Rebuilding a nanobody's grip on a bacterial cupin protein, step by step

The target is a bacterial (S)-ureidoglycine aminohydrolase cupin domain-containing protein, of which the sequence below may be one domain.

Target sequence: MPNDNAARVLHVSVVDAPLEPAPIPAQDIVSGAPEAFVTLLWRNEEGTLFNGVWHCTPGTFYLDHPDETVAFIEGRATVTPEGGEPVELTAGDAGFFPNGTRVLWEVHETVRKAFHNHDPNGRLLAGG

Starting nanobody, numbered sequentially along the chain: EVQLVESGGGLVQAGGSLRLSCVASGIDISNDLLAWYRQPPGNERDWVATIGDSGTAYADSVKGRFTVSRDNAKNTLYLQMNSLEPEDTATYYCWDLWHQIWGQGTLVTVSS

Predicted starting complex, target first:
């Protein structure tokens, strides 16, 4: 019986994909008025692997990360894991956030990134 | 079968209230990023409200009048619409970002 997903490559334009609001909880915003947006390209059946595009305007806020591999397409941010060293990410950079990491994000220039996440608990991506 | 089914639409006078429901079957929508959109007659589908794991967001045109909520035990998303205006007339759709599915819509008509 044919499978609707058989032999098909899923794709999305990282630079142009329409994205949907993904509000950052007010208690996690440190400063500014960051507005985050997201879409998913794909997820596995269990919801433990998922990927897509994230976009966020300038501001400072906390996010809790699953394992996340990311490529920055646009923008500039400084990310500081709790207890760790700050790292600056800009267009053309790749990064990896280990699962269970609370990270301070300082978005300096509007970020657009492609991400691939592994979360054993299947958490919904809110804010990226 | 996986689906989202909206209900609760209807005809209401300006100033009135309605509560829309979106019931999911075949999937668990707990903790998903969920949204309401609306499509006014002859227009494109517009974002109305979003509820994530711990936050909500609203379009400027509905702030203070609409409240999005959910009941994970009933696998249901809600939109409470108060102080309705004729400009709120539209087919209202629910959207689950995580599962990438739309409901079929429920019509809300607000008369003067």
């Amino acid at each position: 019986m044919p499978n609707d997903n058989a032999a098909r490559v899923l794709h999305v334009s990282v630079v142009d994909a329409p994205l949907e609001p993904a509000p950052i909880p007010a208690q996690d915003i440190v400063s500014g008025a960051p507005e985050a947006f997201v879409t998913l390209l794909w997820r596995n059946e269990e919801g433990t692997l998922f990927n897509g595009v994230w976009h966020c305007t300038p501001g400072t806020f906390y996010l809790d990360h699953p394992d996340e591999t990311v490529a920055f397409i646009e923008g500039r941010a400084t990310v500081t894991p709790e207890g760790g060293e700050p790292v600056e990410l800009t267009a053309g950079d790749a990064g990896f956030f280990p699962n269970g990491t609370r990270v301070l994000w300082e978005v300096h220039e509007t970020v657009r990134k492609a991400f691939h996440n592994h979360d054993p608990n299947g958490r919904l991506l809110a804010g990226g | 079968e996986v689906q989202l089914v909206e209900s609760g639409g209807g005809l209401v006078q300006a100033g009135g209230s309605l509560r829309l429901s979106c019931v999911a079957s075949g999937i668990d929508i707990s903790n998903d990023l969920l949204a309401w959109y609306r499509q006014p007659p002859g227009n494109e589908r517009d974002w109305v409200a979003t509820i994530g794991d711990s936050g909500t967001a609203y379009a400027d045109s509905v702030k203070g009048r609409f409240t999005v909520s959910r009941d994970n035990a009933k696998n249901t998303l809600y939109l409470q619409m108060n102080s309705l205006e004729p400009e709120d007339t539209a087919t209202y759709y629910c959207w689950d970002l995580w599962h990438q599915i739309w409901g079929q819509g429920t019509l809300v008509t607000v008369s003067s």

All structures and binding outcomes here, including every change from one design to the next, come from computation and not from measurement.

1. Four mutations go together onto the starting nanobody, which is the first parent, meaning the best design so far: Asp32 to Tyr in CDR1, Thr50 to Ile and Ser54 to Asn in CDR2, and Trp98 to Phe in CDR3. Would this variant bind the target less well than the parent? Result: Yes, less well, by a plain margin in the prediction, so the parent stays. In the parent, the binder's Thr50 packs against the target's Pro23, and Trp98 packs against the target's Leu40, Arg43, Gly47 and Phe50. Asp32 has no lasting contact, and Ser54 only grazes the target's Pro25 and Gln27. With all four changed, the model no longer places the binder reliably, so the new side chains cannot be assigned contacts. Nothing in this step shows which mutation does the harm.

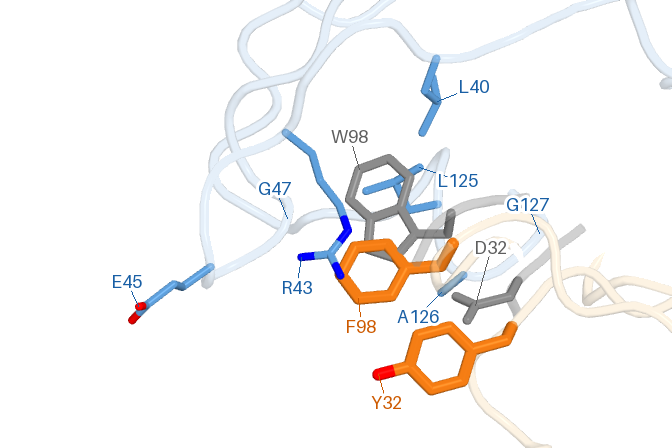
Trp98 to Phe and Asp32 to Tyr on the binder, with the old side chains in gray, the new ones in orange, and the target's Leu40, Arg43, Glu45, Gly47, Leu125, Ala126 and Gly127 in blue. Each close-up shows one of several predicted models, with close polar atoms joined by dashes; the text follows the consensus of the predictions, so the two can differ.

2. The next step tests one of those mutations alone, at the CDR3 position that packs against the target's Arg43. Choose one label for Trp98 to Phe: beneficial, detrimental or neutral. Result: Beneficial, by a plain margin in the prediction, and the variant becomes the parent. Phe98 still packs on the target's Arg43, Gly47 and Phe50. It gives up Leu40 and picks up Leu124, while the binder's neighboring Leu97 now packs on the target's Glu20. The whole pose shifts as well. The smaller ring keeps the aromatic character of the site, but the contacts are so alike that they don't clearly explain the gain.

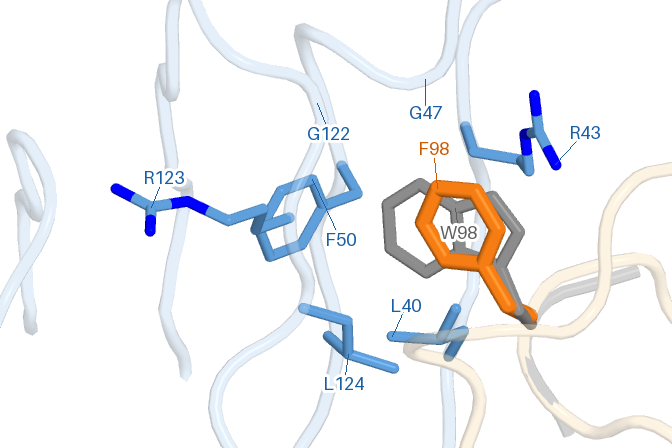
Trp98 to Phe on the binder, shown with the target's Leu40, Arg43, Gly47, Phe50, Gly122, Arg123 and Leu124.

3. Gly55 sits in CDR2, beside a proline-rich loop of the target. Does Gly55 to Ala reduce the binder's affinity for the target? Result: No, the predicted affinity rises, and by a large margin, so Ala55 is carried forward. The parent's glycine has no side chain and makes only slight contact with the target's Pro23 and Pro25. Alanine packs against both. A likely reason is that one added methyl group gives the two prolines a small nonpolar surface to rest on.

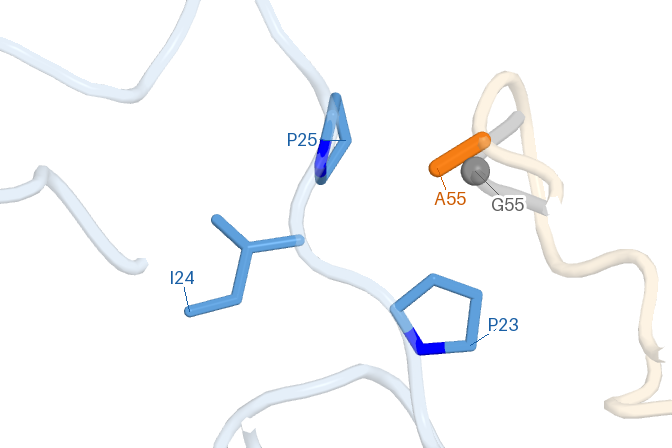
Gly55 to Ala on the binder, shown with the target's Pro23, Ile24 and Pro25.

4. Thr50, also in CDR2, packs on the target's Pro23. Would Thr50 to Ile be a step backward for this binder? Result: Yes, predicted binding worsens by a large margin, and the parent stays. Threonine's contact with Pro23 cannot be traced in the variant, because the model finds no placement it can trust. Isoleucine is greasier and a little larger, so this spot may have no tolerance for the swap, though without a reliable pose the contacts can't confirm it. This mutation was also part of step 1, and it may have contributed to the loss there.

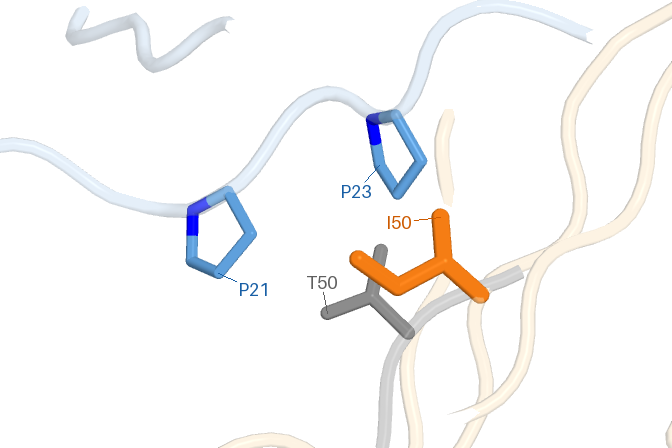
Thr50 to Ile on the binder, shown with the target's Pro21 and Pro23.

5. This step puts the starting residue back at CDR3 position 98, now that Ala55 is in place. Would the Phe98 to Trp variant bind the target less well than the parent? Result: No, about as well, according to the prediction, so Phe98 stays. The parent's Phe98 packs on the target's Arg43, Gly47, Phe50 and Gly122. Trp98 keeps all four, adds Leu40 and Leu124, and its backbone hydrogen-bonds to Arg43. The binder's Asp53 also comes to pack on the target's Leu125. These extra contacts bring no predicted gain, which suggests that either large aromatic ring can serve here.

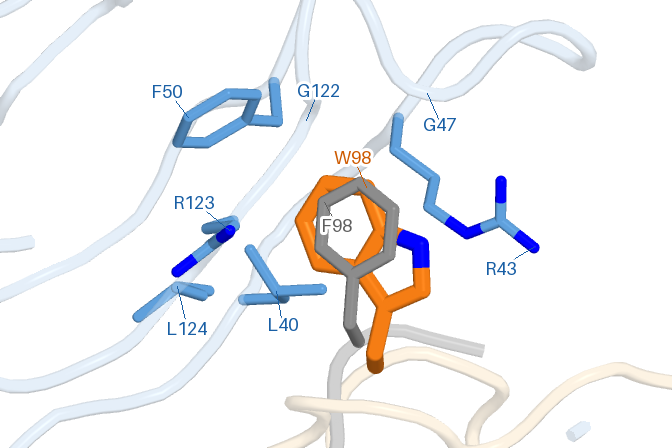
Phe98 to Trp on the binder, shown with the target's Leu40, Arg43, Gly47, Phe50, Gly122, Arg123 and Leu124.

6. Back in CDR2, Ala55 packs on the target's Pro23 and Pro25. Choose one label for Ala55 to Ser: beneficial, detrimental or neutral. Result: Neutral in the prediction, and the parent keeps its alanine. Serine packs on the same two prolines, and its side chain also hydrogen-bonds to the backbone of Pro23. Serine is nearly as small as alanine, which probably explains why it fits. The added hydrogen bond may simply be offset by the cost of stripping water from a polar group.

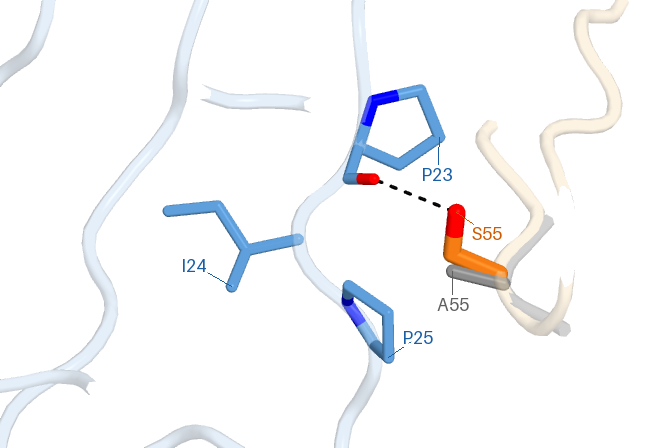
Ala55 to Ser on the binder, shown with the target's Pro23, Ile24 and Pro25.

7. Ala57 lies near the end of CDR2 and is another small residue that packs on the target's Pro23. Does Ala57 to Trp reduce the binder's affinity for the target? Result: Yes, the prediction has it falling by a large margin, and the parent stays. Alanine's contact with Pro23 has no dependable counterpart in the variant, whose pose the model cannot settle. Tryptophan is far bulkier than alanine, so the likeliest reading is that there isn't room for it.

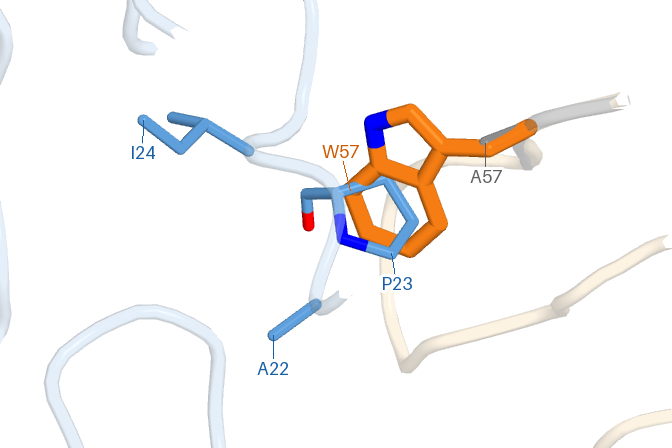
Ala57 to Trp on the binder, with the variant laid onto the earlier design's pose and the target's Ala22, Pro23 and Ile24 shown.

8. Four mutations arrive together: Gly52 to Trp, Asp53 to Gly and Ser54 to Asp in CDR2, and Leu97 to Met in CDR3. Would this set be a step backward for the binder? Result: No, more like standing still in the prediction, and the parent is kept. Gly52 has no lasting contact in the parent, whereas Trp52 packs on the target's Ala22, Leu125, Ala126 and Gly127. Asp53 loses its slight touch on Leu125 when it becomes glycine. Ser54 hydrogen-bonds to the target's Gln27, and Asp54 only grazes it. Leu97 packs on Glu20 and Leu124, while Met97 packs on Glu20 and Leu40. Gains and losses may cancel, but the step can't separate them.

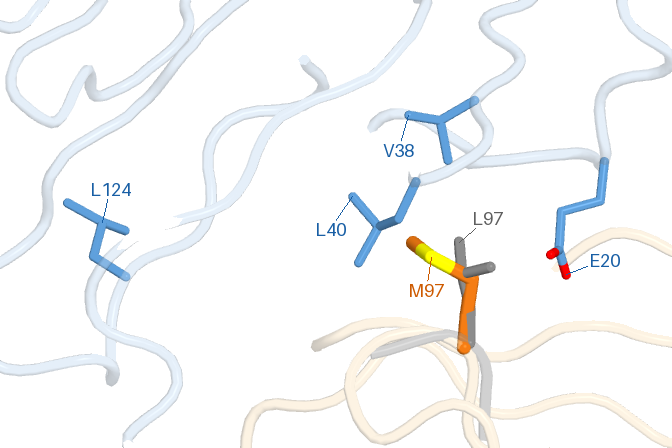
Leu97 to Met on the binder, shown with the target's Glu20, Val38, Leu40 and Leu124.

9. Position 50 in CDR2 is tested again, this time with a long, charged side chain facing the target's Pro23. Would the Thr50 to Arg variant bind the target less well than the parent? Result: Yes, less well, by a large predicted margin, so threonine stays. Its packing on Pro23 is once more replaced by a pose too uncertain to read. Arginine is much larger than threonine and carries a positive charge that a proline cannot pair with, which may be why it doesn't suit this spot.

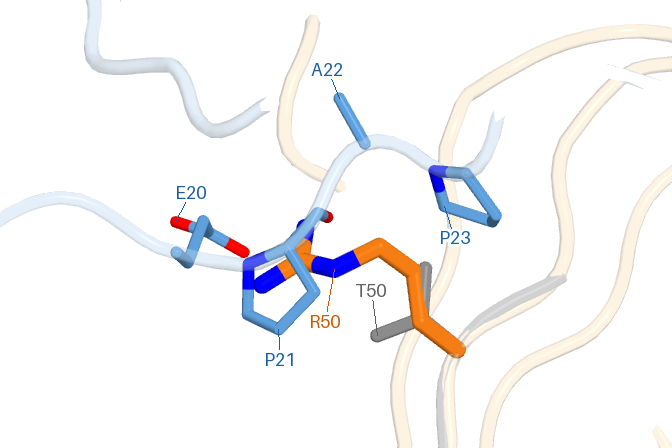
Thr50 to Arg on the binder, with the variant laid onto the earlier design's pose and the target's Glu20, Pro21, Ala22 and Pro23 shown.

10. His99 in CDR3 makes slight contact with the target's Arg43. Choose one label for His99 to Val: beneficial, detrimental or neutral. Result: Detrimental, by a plain margin in the prediction, and His99 remains in the parent. The contacts alone would suggest otherwise, since Val99 packs on Arg43 more firmly than histidine does, and the binder's Tyr37 gains a hydrogen bond to the target's Glu20. Valine does give up histidine's polar, aromatic ring, which may matter, but the listed contacts don't explain the loss.

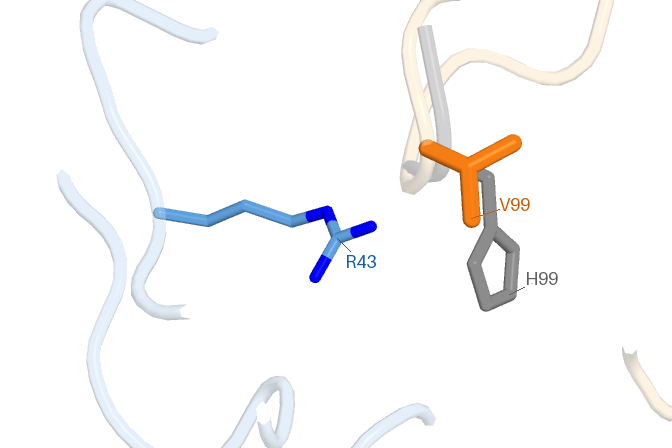
His99 to Val on the binder, shown with the target's Arg43.

11. Position 55 in CDR2 takes a third variant, larger and more polar than the parent's alanine. Does Ala55 to Asn reduce the binder's affinity for the target? Result: Yes, the predicted affinity drops by a large margin, and Ala55 stays. Alanine packs on the target's Pro23 and Pro25. Asparagine keeps the packing on Pro25, but at Pro23 it trades packing for a side-chain hydrogen bond to the backbone. Serine made a similar hydrogen bond at no predicted cost, so the greater size of asparagine is the more likely problem.

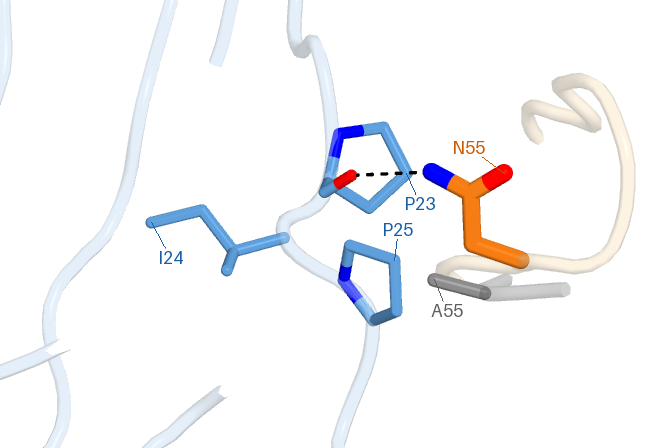
Ala55 to Asn on the binder, shown with the target's Pro23, Ile24 and Pro25.

12. At CDR3 position 98, a small branched side chain now replaces the aromatic ring. Would Phe98 to Val be a step backward for this binder? Result: Yes, binding worsens by a large margin in the prediction, and the parent keeps Phe98. Phenylalanine packs on the target's Arg43, Gly47, Phe50 and Gly122. Valine holds on to Arg43 and adds Leu124, but loses the other three. Elsewhere, the binder's Tyr37 gains a hydrogen bond to the target's Glu20, and Leu97 packs on Leu40. Those gains don't make up the difference, probably because valine is too small to fill the space the ring occupies.

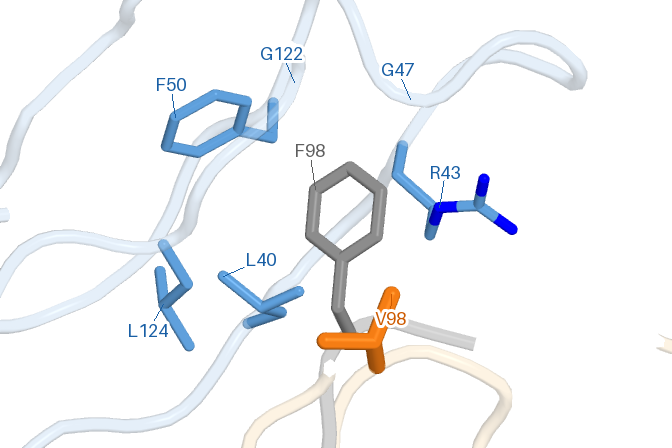
Phe98 to Val on the binder, shown with the target's Leu40, Arg43, Gly47, Phe50, Gly122 and Leu124.

13. Ala57 in CDR2 gets a second test, with a nonpolar side chain of middling size. Would the Ala57 to Leu variant bind the target less well than the parent? Result: Yes, less well, and by a large predicted margin, so Ala57 stays. Alanine packs on the target's Pro23 alone, while leucine packs on both Pro21 and Pro23. More contact comes with a worse prediction here. The extra bulk may be forcing an awkward fit, which would agree with the tryptophan result at this position.

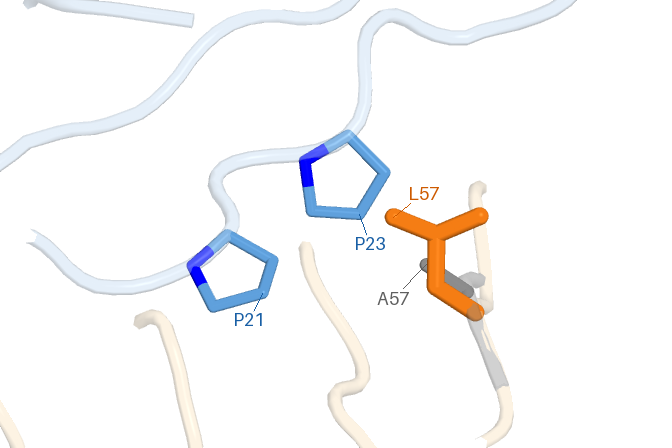
Ala57 to Leu on the binder, shown with the target's Pro21 and Pro23.

14. Another set of four is made at once: Gly52 to Ala, Asp53 to Arg and Ser54 to Arg in CDR2, and His99 to Tyr in CDR3. Choose one label for the set: beneficial, detrimental or neutral. Result: Beneficial, by a plain margin in the prediction, and all four mutations pass into the new parent. Gly52 has no lasting contact, and Ala52 only brushes the target's Ala126. Asp53 barely reaches Leu125, whereas Arg53 packs on Leu124. Ser54 gives up its hydrogen bond to Gln27, and Arg54 packs on Pro25 and forms a salt bridge with the target's Asp28. His99 has slight contact with Arg43, while Tyr99 packs on it and hydrogen-bonds to Arg123. The pairing of opposite charges at Arg54 and Asp28 is a plausible contributor, but no single mutation can be given the credit.

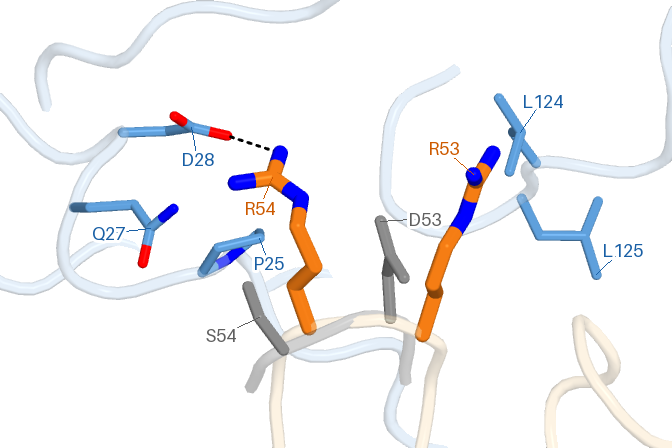
Ser54 to Arg and Asp53 to Arg on the binder, shown with the target's Pro25, Gln27, Asp28, Leu124 and Leu125.

15. In the new parent, Phe98 of CDR3 packs on the target's Arg43, Arg123 and Leu125, and its backbone hydrogen-bonds to Arg43. Does Phe98 to Ile reduce the binder's affinity for the target? Result: Yes, the prediction shows a plain reduction, and Phe98 is retained. The backbone hydrogen bond to Arg43 survives, as it doesn't depend on the side chain, but the packing on all three target residues goes. The binder's Leu97 also loses its packing on Glu20. As with valine, an aliphatic side chain seems a poor substitute for the broad, flat ring.

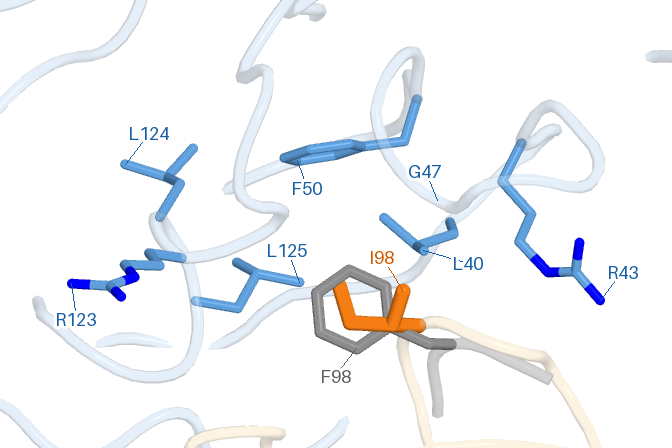
Phe98 to Ile on the binder, shown with the target's Leu40, Arg43, Gly47, Phe50, Arg123, Leu124 and Leu125.

16. The last set of four combines Thr50 to Ile and Arg53 to Leu in CDR2 with Leu97 to Asp and Phe98 to Met in CDR3. Would it be a step backward for this binder? Result: Yes, predicted binding worsens by a large margin, and the parent is unchanged. In the parent, Thr50 packs on the target's Pro23, Arg53 on Leu124, and Leu97 on Glu20, Leu40 and Leu125. Phe98 has the contacts described in step 15. The variant has no pose firm enough to show what replaces them. Thr50 to Ile was costly by itself on an earlier parent and might account for much of this, so the other three mutations can't be judged separately.

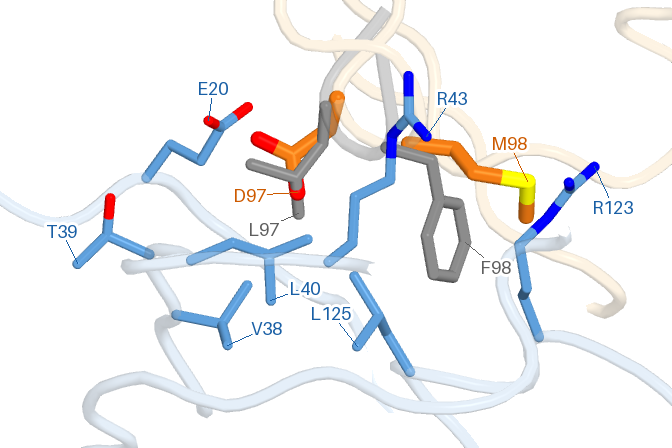
Phe98 to Met and Leu97 to Asp on the binder, with the variant laid onto the earlier design's pose and the target's Glu20, Val38, Thr39, Leu40, Arg43, Arg123 and Leu125 shown.

17. Arg53 in CDR2 packs on the target's Leu124, and here it is replaced by an aromatic residue. Would the Arg53 to Phe variant bind the target less well than the parent? Result: Yes, less well, by a plain margin in the prediction, so Arg53 stays. Phe53 makes no lasting contact with the target, even though the residue it might have met is nonpolar. The binder's Ala52 gains packing on Pro23, which doesn't compensate. The long, flexible arginine may simply reach Leu124 in a way the stiffer ring does not.

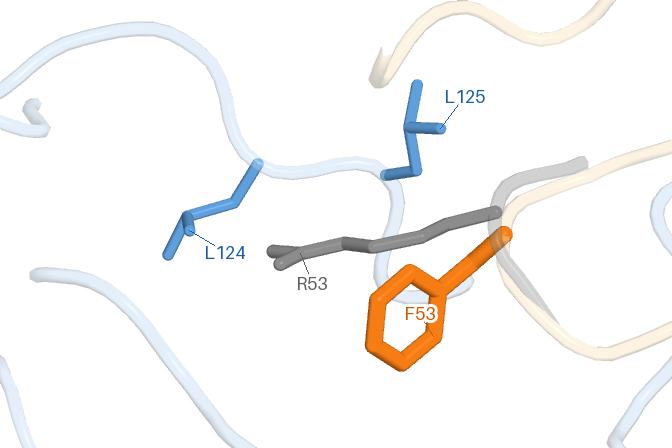
Arg53 to Phe on the binder, shown with the target's Leu124 and Leu125.

The best design overall is the parent that came out of step 14. It carries Gly52 to Ala, Asp53 to Arg, Ser54 to Arg, Gly55 to Ala, Trp98 to Phe and His99 to Tyr, and it is predicted to bind far better than the starting nanobody.

Final nanobody: EVQLVESGGGLVQAGGSLRLSCVASGIDISNDLLAWYRQPPGNERDWVATIARRATAYADSVKGRFTVSRDNAKNTLYLQMNSLEPEDTATYYCWDLFYQIWGQGTLVTVSS

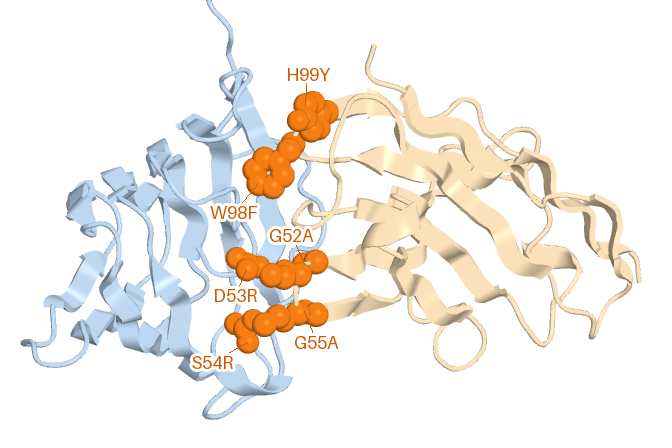
The whole final complex, with the target in pale blue, the binder in pale orange, and the side chains that differ from the start as orange spheres.

What this target wants from a binder

The predictions favor small side chains where CDR2 meets the target's proline-rich loop. At position 55, alanine or serine suits Pro23 and Pro25, glycine offers too little, and asparagine appears to be too much. At position 57, alanine is favored, and both leucine and tryptophan are costly. At position 50, threonine is the residue to keep, since neither isoleucine nor arginine is tolerated.

At position 98 in CDR3, they favor a large aromatic side chain against the target's Arg43 and its neighbors. Phenylalanine and tryptophan come out about even in the later background, while valine and isoleucine both lose ground. Methionine was tried only within a failing set, so its own effect is unknown.

The remaining lessons are less certain. Arginine at position 54, facing the target's Asp28, and tyrosine at position 99, near Arg43 and Arg123, look promising, but they arrived together with two other mutations. Valine at 99 is disfavored. Arginine at 53 is better supported, because replacing it with phenylalanine hurts. Leu97 packs on Glu20, Leu40 and Leu125 in the final design and is reasonable to keep, though it was never tested alone.

Above all, more contact is not the same as better predicted binding. Leucine at 57 and valine at 99 both gained packing and still fell behind, so size and fit at each position deserve as much attention as the number of neighbors touched.